# Designing a minibinder against a Flavobacterium NTF2 family protein

The target is a nuclear transport factor 2 (NTF2) family protein from Flavobacterium, possibly a single domain of it.

Target sequence: MKKQHLLLAFALCGIMAVSCKKTGPNEQSAANLAATDTTATAVPATEKNIAIVKASNEAFVKDDVAGVFKDYGDTFTEYGDTGEAHVYKSKDSLILNHKQWRAAFPDFKCTNEKYYANGDEVVVIADWTGTWRGDLMGQKATGKTLKFKDAEIYTVKNGKITAHSNIMPPKPIAESVGFVWPKAKK

Starting binder, 66 residues: MPYTSIFKQIVKSMIEAMKDSDDDDDDDEDFEEVMRRILKNAGYDVDDIDDDDDLVDLFEDAFQGA

Backbone model:
Amino acid sequence: MKKQHLLLAFALCGIMAVSCKKTGPNEQSAANLAATDTTATAVPATEKNIAIVKASNEAFVKDDVAGVFKDYGDTFTEYGDTGEAHVYKSKDSLILNHKQWRAAFPDFKCTNEKYYANGDEVVVIADWTGTWRGDLMGQKATGKTLKFKDAEIYTVKNGKITAHSNIMPPKPIAESVGFVWPKAKK
Amino acid sequence: MPYTSIFKQIVKSMIEAMKDSDDDDDDDEDFEEVMRRILKNAGYDVDDIDDDDDLVDLFEDAFQGA
Repeated sequence: MKKQHLLLAFALCGIMAVSCKKTGPNEQSAANLAATDTTATAVPATEKNIAIVKASNEAFVKDDVAGVFKDYGDTFTEYGDTGEAHVYKSKDSLILNHKQWRAAFPDFKCTNEKYYANGDEVVVIADWTGTWRGDLMGQKATGKTLKFKDAEIYTVKNGKITAHSNIMPPKPIAESVGFVWPKAKK
Repeated sequence: MPYTSIFKQIVKSMIEAMKDSDDDDDDDEDFEEVMRRILKNAGYDVDDIDDDDDLVDLFEDAFQGA
């Protein structure tokens, strides 16, 4: 029994070789303070930017409209397929558009999110699903399910989301649930 | 959110369709009536708007912040 305790203590000391050389409480307190000071490094801007975009997506999943746009800037630019810009001068239209989409697709959600960042840009790659259940832009819902992968690019400057673009083709996605794309003629 | 791209392009396409529509196109859904219905469902009072340009301006302001 005493020899087993000695062997266990030796094995623990060997396993704890990385943290071995423990002395009085004073040295332990100093090591804790030094580790705290050493670990008080600033969070990289890219990690902060990911957290901002992730918080907006999480608010969307909770149907928290105010939370979705909390960190949006005073202006927000949506870029289209050919790089054409549309500037929203306030959050009012963004909030209205969100509510319209949520009413049409009450279960719209993302899964398998992957976040990447470099400089001011955050890329989110995710799988999206939702069932068309409420009217959308004057058209009656079909009950069909959206299912697509998207890659979205957000610009985050000074803690604010200021721009967005994405890769998925809007027209074929909408038509996949029976939405008729608006056209000038029949 | 992917819907911001989808929604922006739908709204743009509706505005273009309204501007390009023939006034005597009884064969398909009247884009004027569609825009009124959408705006009513969004909480706007559109019954007194007779001018198509005024209707399109309200639609752009509501959904695009123009």

The target site combines aromatic residues such as Phe60, Trp101 and Trp128, polar strand residues such as Glu78, His86 and Glu152, and loops carrying Met137 and Trp181. The binder's first helix makes most of the contacts, supported by the other two.

All structures and binding outcomes here are predictions, with no affinity measurements behind them. Each variant is compared with the template, the best design up to that point. Changes always name binder residues.

## A17W and F63S

Ala17, in helix 1, rests against target Lys183. Phe63, in helix 3, lies on target Leu96 and Gln100, and its backbone hydrogen-bonds to Asn97. Computed binding drops sharply, and the pair is discarded. The model cannot place this variant reliably. Serine gives up a large packing surface and tryptophan may crowd its neighbors, but either could be responsible.

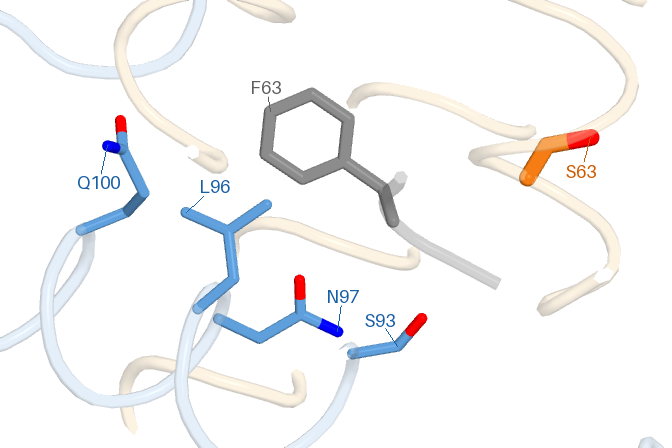
F63S, overlaid on the template's pose near target Leu96, Asn97 and Gln100, with the old side chain gray, the new one orange and target residues blue. Here and below, any dashes link polar atoms that lie close in one sampled model; only those that persist from model to model count as bonds in the text.

## M1I and Q64H

Met1, at the binder's tip, touches target Asn57 and Phe60, while its backbone bonds to Glu152 and Tyr154. Gln64, in helix 3, meets target His86 through packing and a backbone hydrogen bond. Both changes together are predicted to be tolerated, and the template stays. Ile1 trades Asn57 for Trp128, and His64 still lies on His86. The backbone bonds survive, which may explain the indifference.

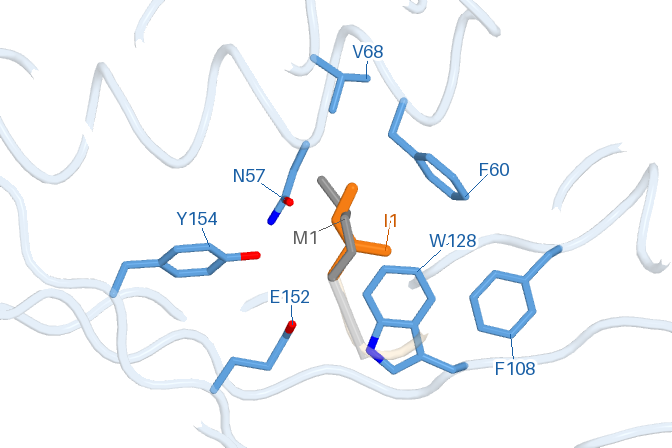
M1I beside target Asn57, Phe60, Trp128, Glu152 and Tyr154.

## V34K and F59Y

Val34, in helix 2, grazes target Met137 and Gly138, and Phe59, in helix 3, leans on Met137. This variant is far less likely to bind, by the model, and is rejected. No dependable pose emerges. Both changes bring polar groups toward a nonpolar methionine, a plausible cost that cannot be assigned to either alone.

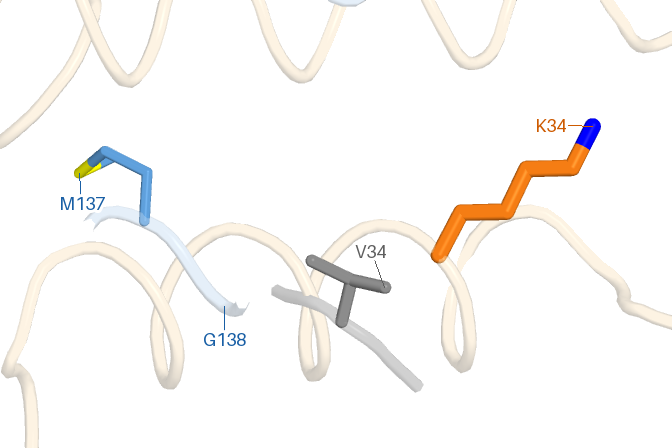
V34K, overlaid on the template's pose near target Met137 and Gly138.

## K12R

Lys12, in helix 1, only brushes target Glu84. Computed binding hardly moves, so lysine stays. Arg12 keeps the positive charge but finds no lasting partner, suggesting that little depends on this position in this template.

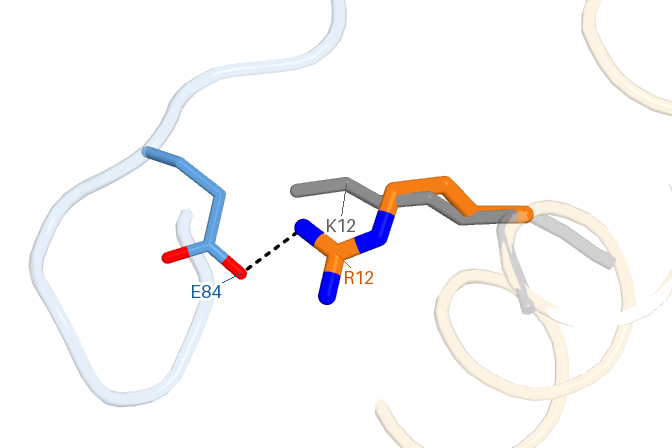
K12R near target Glu84.

## D27N and Q64I

Asp27 sits in an acidic binder loop without a stable target contact, while Gln64 lies against target His86. The pair is expected neither to help nor to hurt, and is not kept. Asn27 reaches target Lys185, and Ile64 preserves both the packing and the backbone bond to His86. The glutamine's amide appears dispensable.

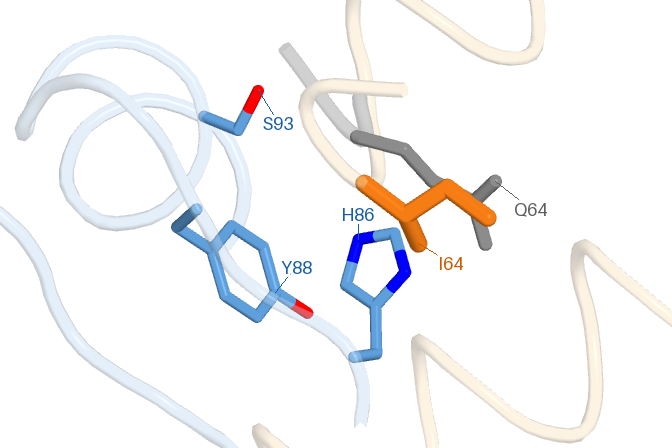
Q64I with target His86, Tyr88 and Ser93.

## F7S

Phe7, in helix 1, nestles among target Asn97, Gln100, Leu136 and Met137. Serine is predicted to be damaging and is dropped. Ser7 hydrogen-bonds to Asn97 but loses the ring's packing. One polar bond probably cannot compensate for the space left empty.

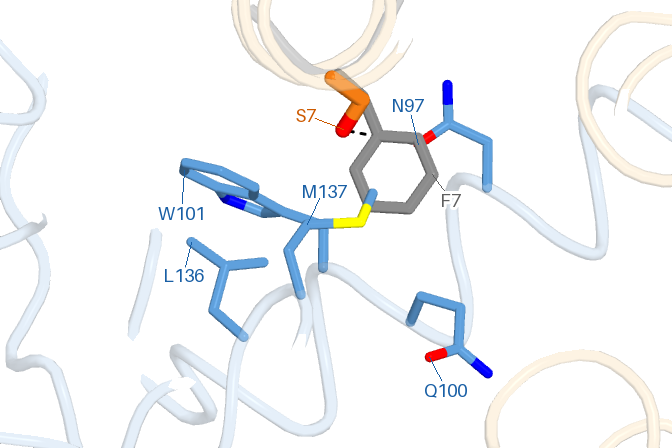
F7S among target Asn97, Gln100, Leu136 and Met137.

## D20E and D27Q

Asp20, in helix 1, touches target Ala184, and the loop residue Asp27 has no regular partner. The model finds this variant about as likely to bind as the template, which is retained. Glu20 and Gln27 merely skim target Ala184 and Lys185, respectively, so this edge of the interface seems to contribute little.

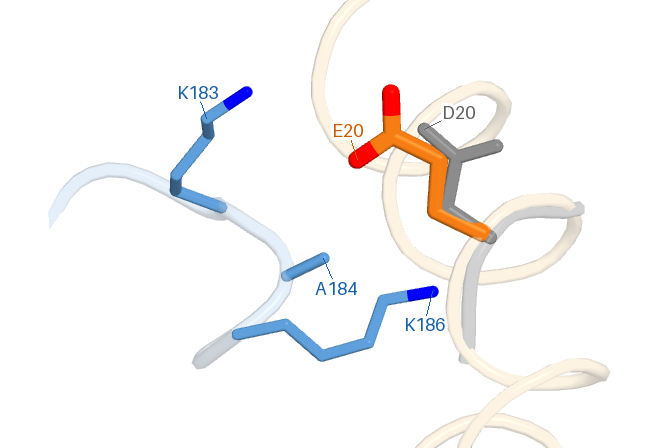
D20E near target Lys183, Ala184 and Lys186.

## F59I

Phe59 sets its ring against target Met137 from helix 3. Isoleucine is expected to hurt badly, and phenylalanine stays. Ile59 no longer holds on to the target, and other contacts fall away, including the bond from binder Arg37 to the backbone of target Gly138. Hydrophobicity alone seems insufficient: the ring's reach and shape may also brace the binder's helices.

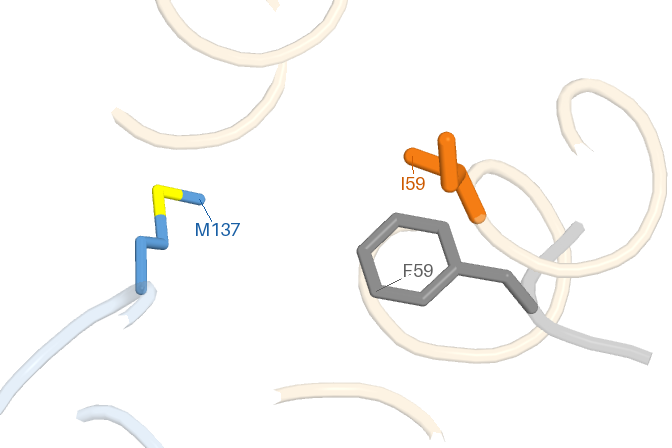
F59I beside target Met137.

## K8L and I38R

Lys8, in helix 1, stretches along target Glu78 and His86. Ile38, in helix 2, covers target Met137 and Gly138. Computed binding goes down, and neither change is kept. Leu8 retains its packing partners, while Arg38 still touches Met137 and bonds to target Asn97 and Gln100. Removing a positive charge near Glu78, or adding one beside Met137, could outweigh those new bonds.

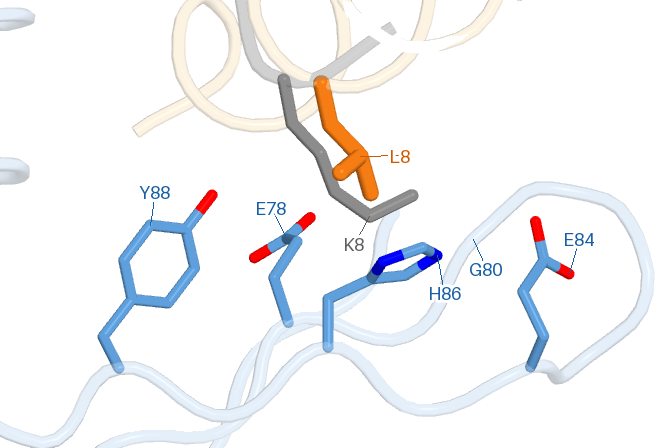
K8L with target Glu78, Glu84 and His86.

## T4L and F31I

Thr4, in helix 1, hydrogen-bonds to target Glu78 and His164. Phe31, in helix 2, makes only glancing contact with target Pro182 and Lys183. This pair is predicted to be advantageous and becomes the template.

Leu4 gives up both bonds and packs against His164, while Ile31 has no persistent target contact. Binder Met1 gains target Trp128, and Pro2 gains Asp150 and Glu152, though they lose Asn57 and Phe108, respectively. Leucine may fill the site better, and it suits a helix more than threonine does, but a contribution from Ile31 cannot be excluded.

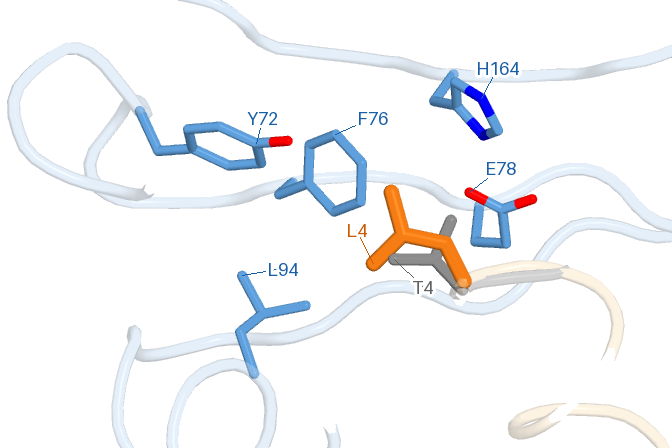
T4L among target Phe76, Glu78 and His164.

## Y3F

Tyr3, in helix 1, sits against target Phe60, His98 and Trp101 and hydrogen-bonds to His98. Phenylalanine is predicted to be tolerated without gain, so tyrosine remains. Phe3 loses the bond, keeps all three packing partners and adds target Asn97. The ring seems to matter more than the hydroxyl.

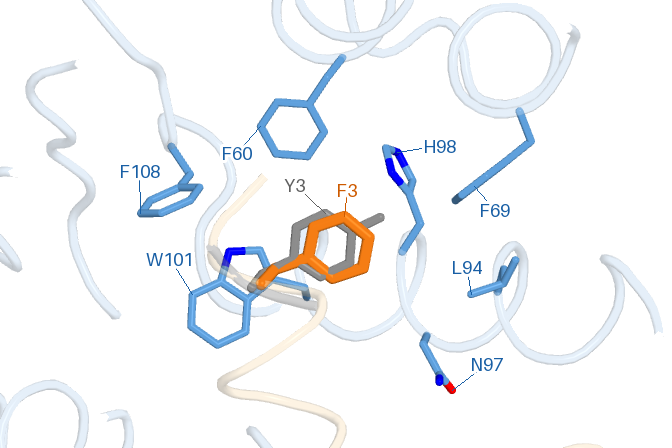
Y3F among target Phe60, Asn97, His98 and Trp101.

## F7M

Phe7 occupies the space between target Asn97, Gln100, Leu136 and Met137. With methionine, computed binding goes up, and this variant becomes the template.

Met7 keeps Asn97, Gln100 and Met137 and reaches Trp101. It leaves Leu136, which binder Ile10 now touches, and binder Leu4 gains target Phe76. Taken with the serine result, this suggests the site needs nonpolar bulk, and that a flexible chain fits it better than a rigid ring.

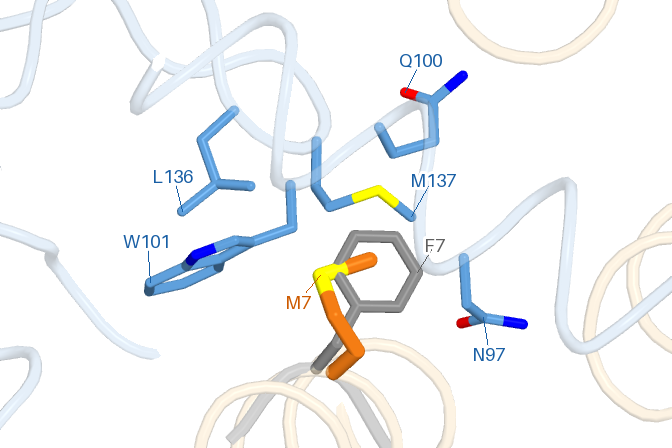
F7M among target Asn97, Gln100, Trp101 and Met137.

## K12R and Q64L

In the current template, Lys12 forms a salt bridge with target Glu84, and Gln64 still meets His86. Predicted binding is essentially unchanged, and the template stands. Arg12 keeps the bridge and bonds to the backbone of target Ala85, while Leu64 holds His86 and adds Tyr88. The contacts do not explain why these additions bring no benefit.

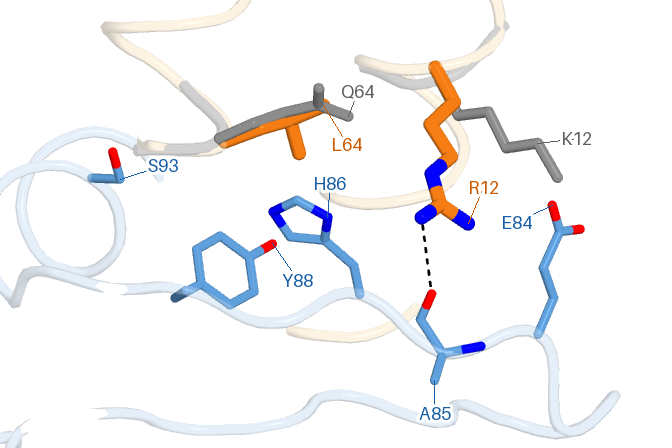
Q64L and K12R with target Glu84, Ala85, His86 and Tyr88.

## I6L and S13D

Both positions are in helix 1, where Ile6 contacts target Trp101, Met168 and Pro170, and Ser13 touches Pro182. The changes are expected to make little difference and are not carried forward. Leu6 has the same partners, as befits a similar nonpolar side chain. Asp13 adds target Trp181 and Lys183, without forming a salt bridge.

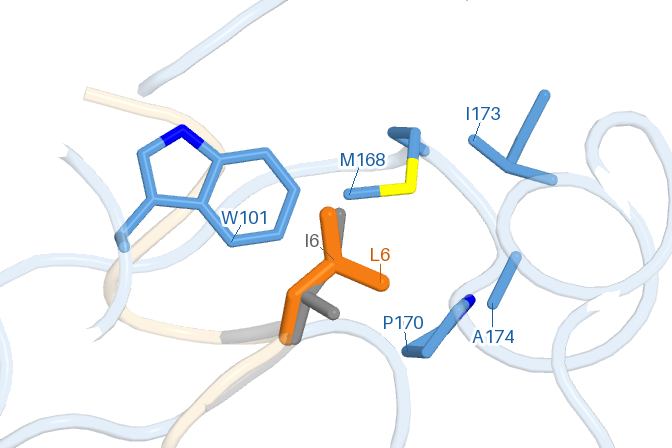
I6L against target Trp101, Met168 and Pro170.

## V34Q

Val34 lies at the fringe of target Met137 and Gly138. Glutamine leaves computed binding about level, so valine stays. Gln34 is just as loosely engaged, suggesting room for a neutral polar residue here. This does not settle whether lysine caused the earlier V34K and F59Y loss.

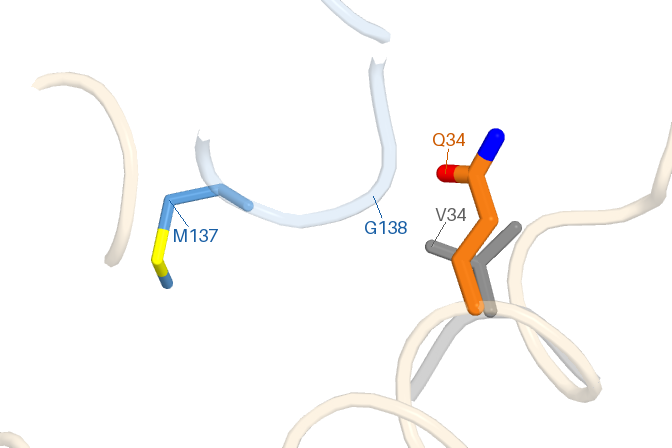
V34Q near target Met137 and Gly138.

## M1S and Q64L

Met1 now contacts target Asn57, Phe60 and Trp128, with backbone bonds to Glu152 and Tyr154, and Gln64 rests on His86. The variant is no more or less likely to bind, by the model, and the template is unchanged. Ser1 loses Asn57 and Phe60 but keeps Trp128 and both bonds, and Leu64 again adds target Tyr88. Position 1 probably works mainly through its backbone, although the changes could offset each other.

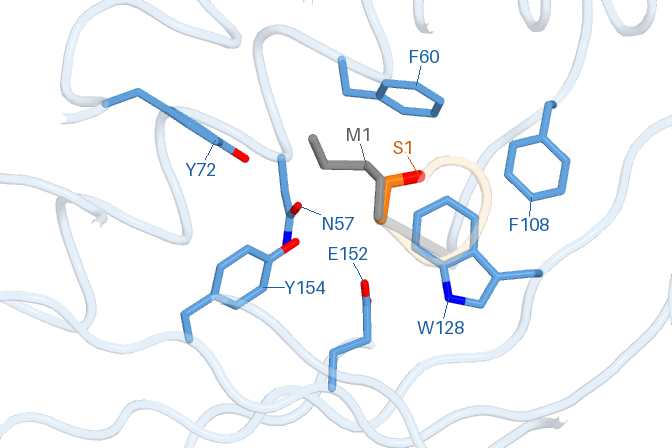
M1S beside target Phe60, Trp128, Glu152 and Tyr154.

## The resulting design

The best design carries T4L, F7M and F31I. It is predicted to bind far better than the starting design, with a confidently modelled interface.

Final sequence: MPYLSIMKQIVKSMIEAMKDSDDDDDDDEDIEEVMRRILKNAGYDVDDIDDDDDLVDLFEDAFQGA

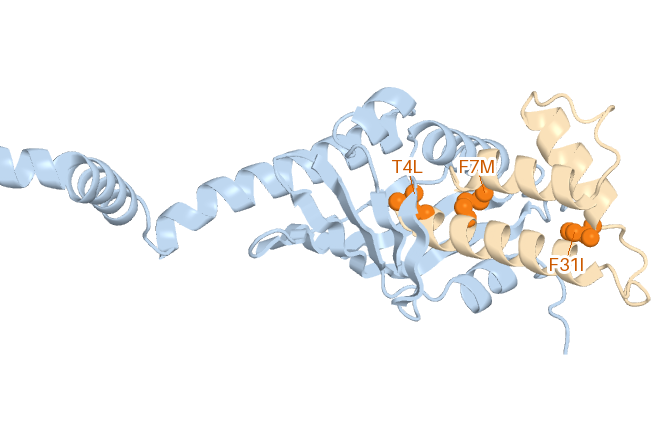
The whole final complex, with the target pale blue, the binder pale orange and side chains that differ from the start as orange spheres.

## What this target wants

The predictions favor a first helix with a well-fitted nonpolar face. Binder position 3 takes an aromatic ring against target Phe60, His98 and Trp101, and position 6 takes isoleucine or leucine beside Met168 and Pro170. Methionine is the best of the residues tried at position 7. Leucine at position 4, against target Phe76 and His164, is favored with the caveat that it arrived alongside F31I.

Target Met137 gathers nonpolar side chains from all three helices: Met7, Ile10, Met14, Ile38, Phe59 and Phe63. The case for keeping Phe59 is direct, whereas Ile38, Phe63 and Lys8 were changed only in pairs. Positions 1 and 64 accept varied side chains while keeping their backbone bonds, position 12 takes either lysine or arginine, and the changes tried at 13, 20 and 27 offer no predicted gain.

The model argues against a small polar residue at position 7, against giving up the phenylalanine at 59 and, less certainly, against adding charge beside target Met137. Overall, it favors close nonpolar fit over additional hydrogen bonds.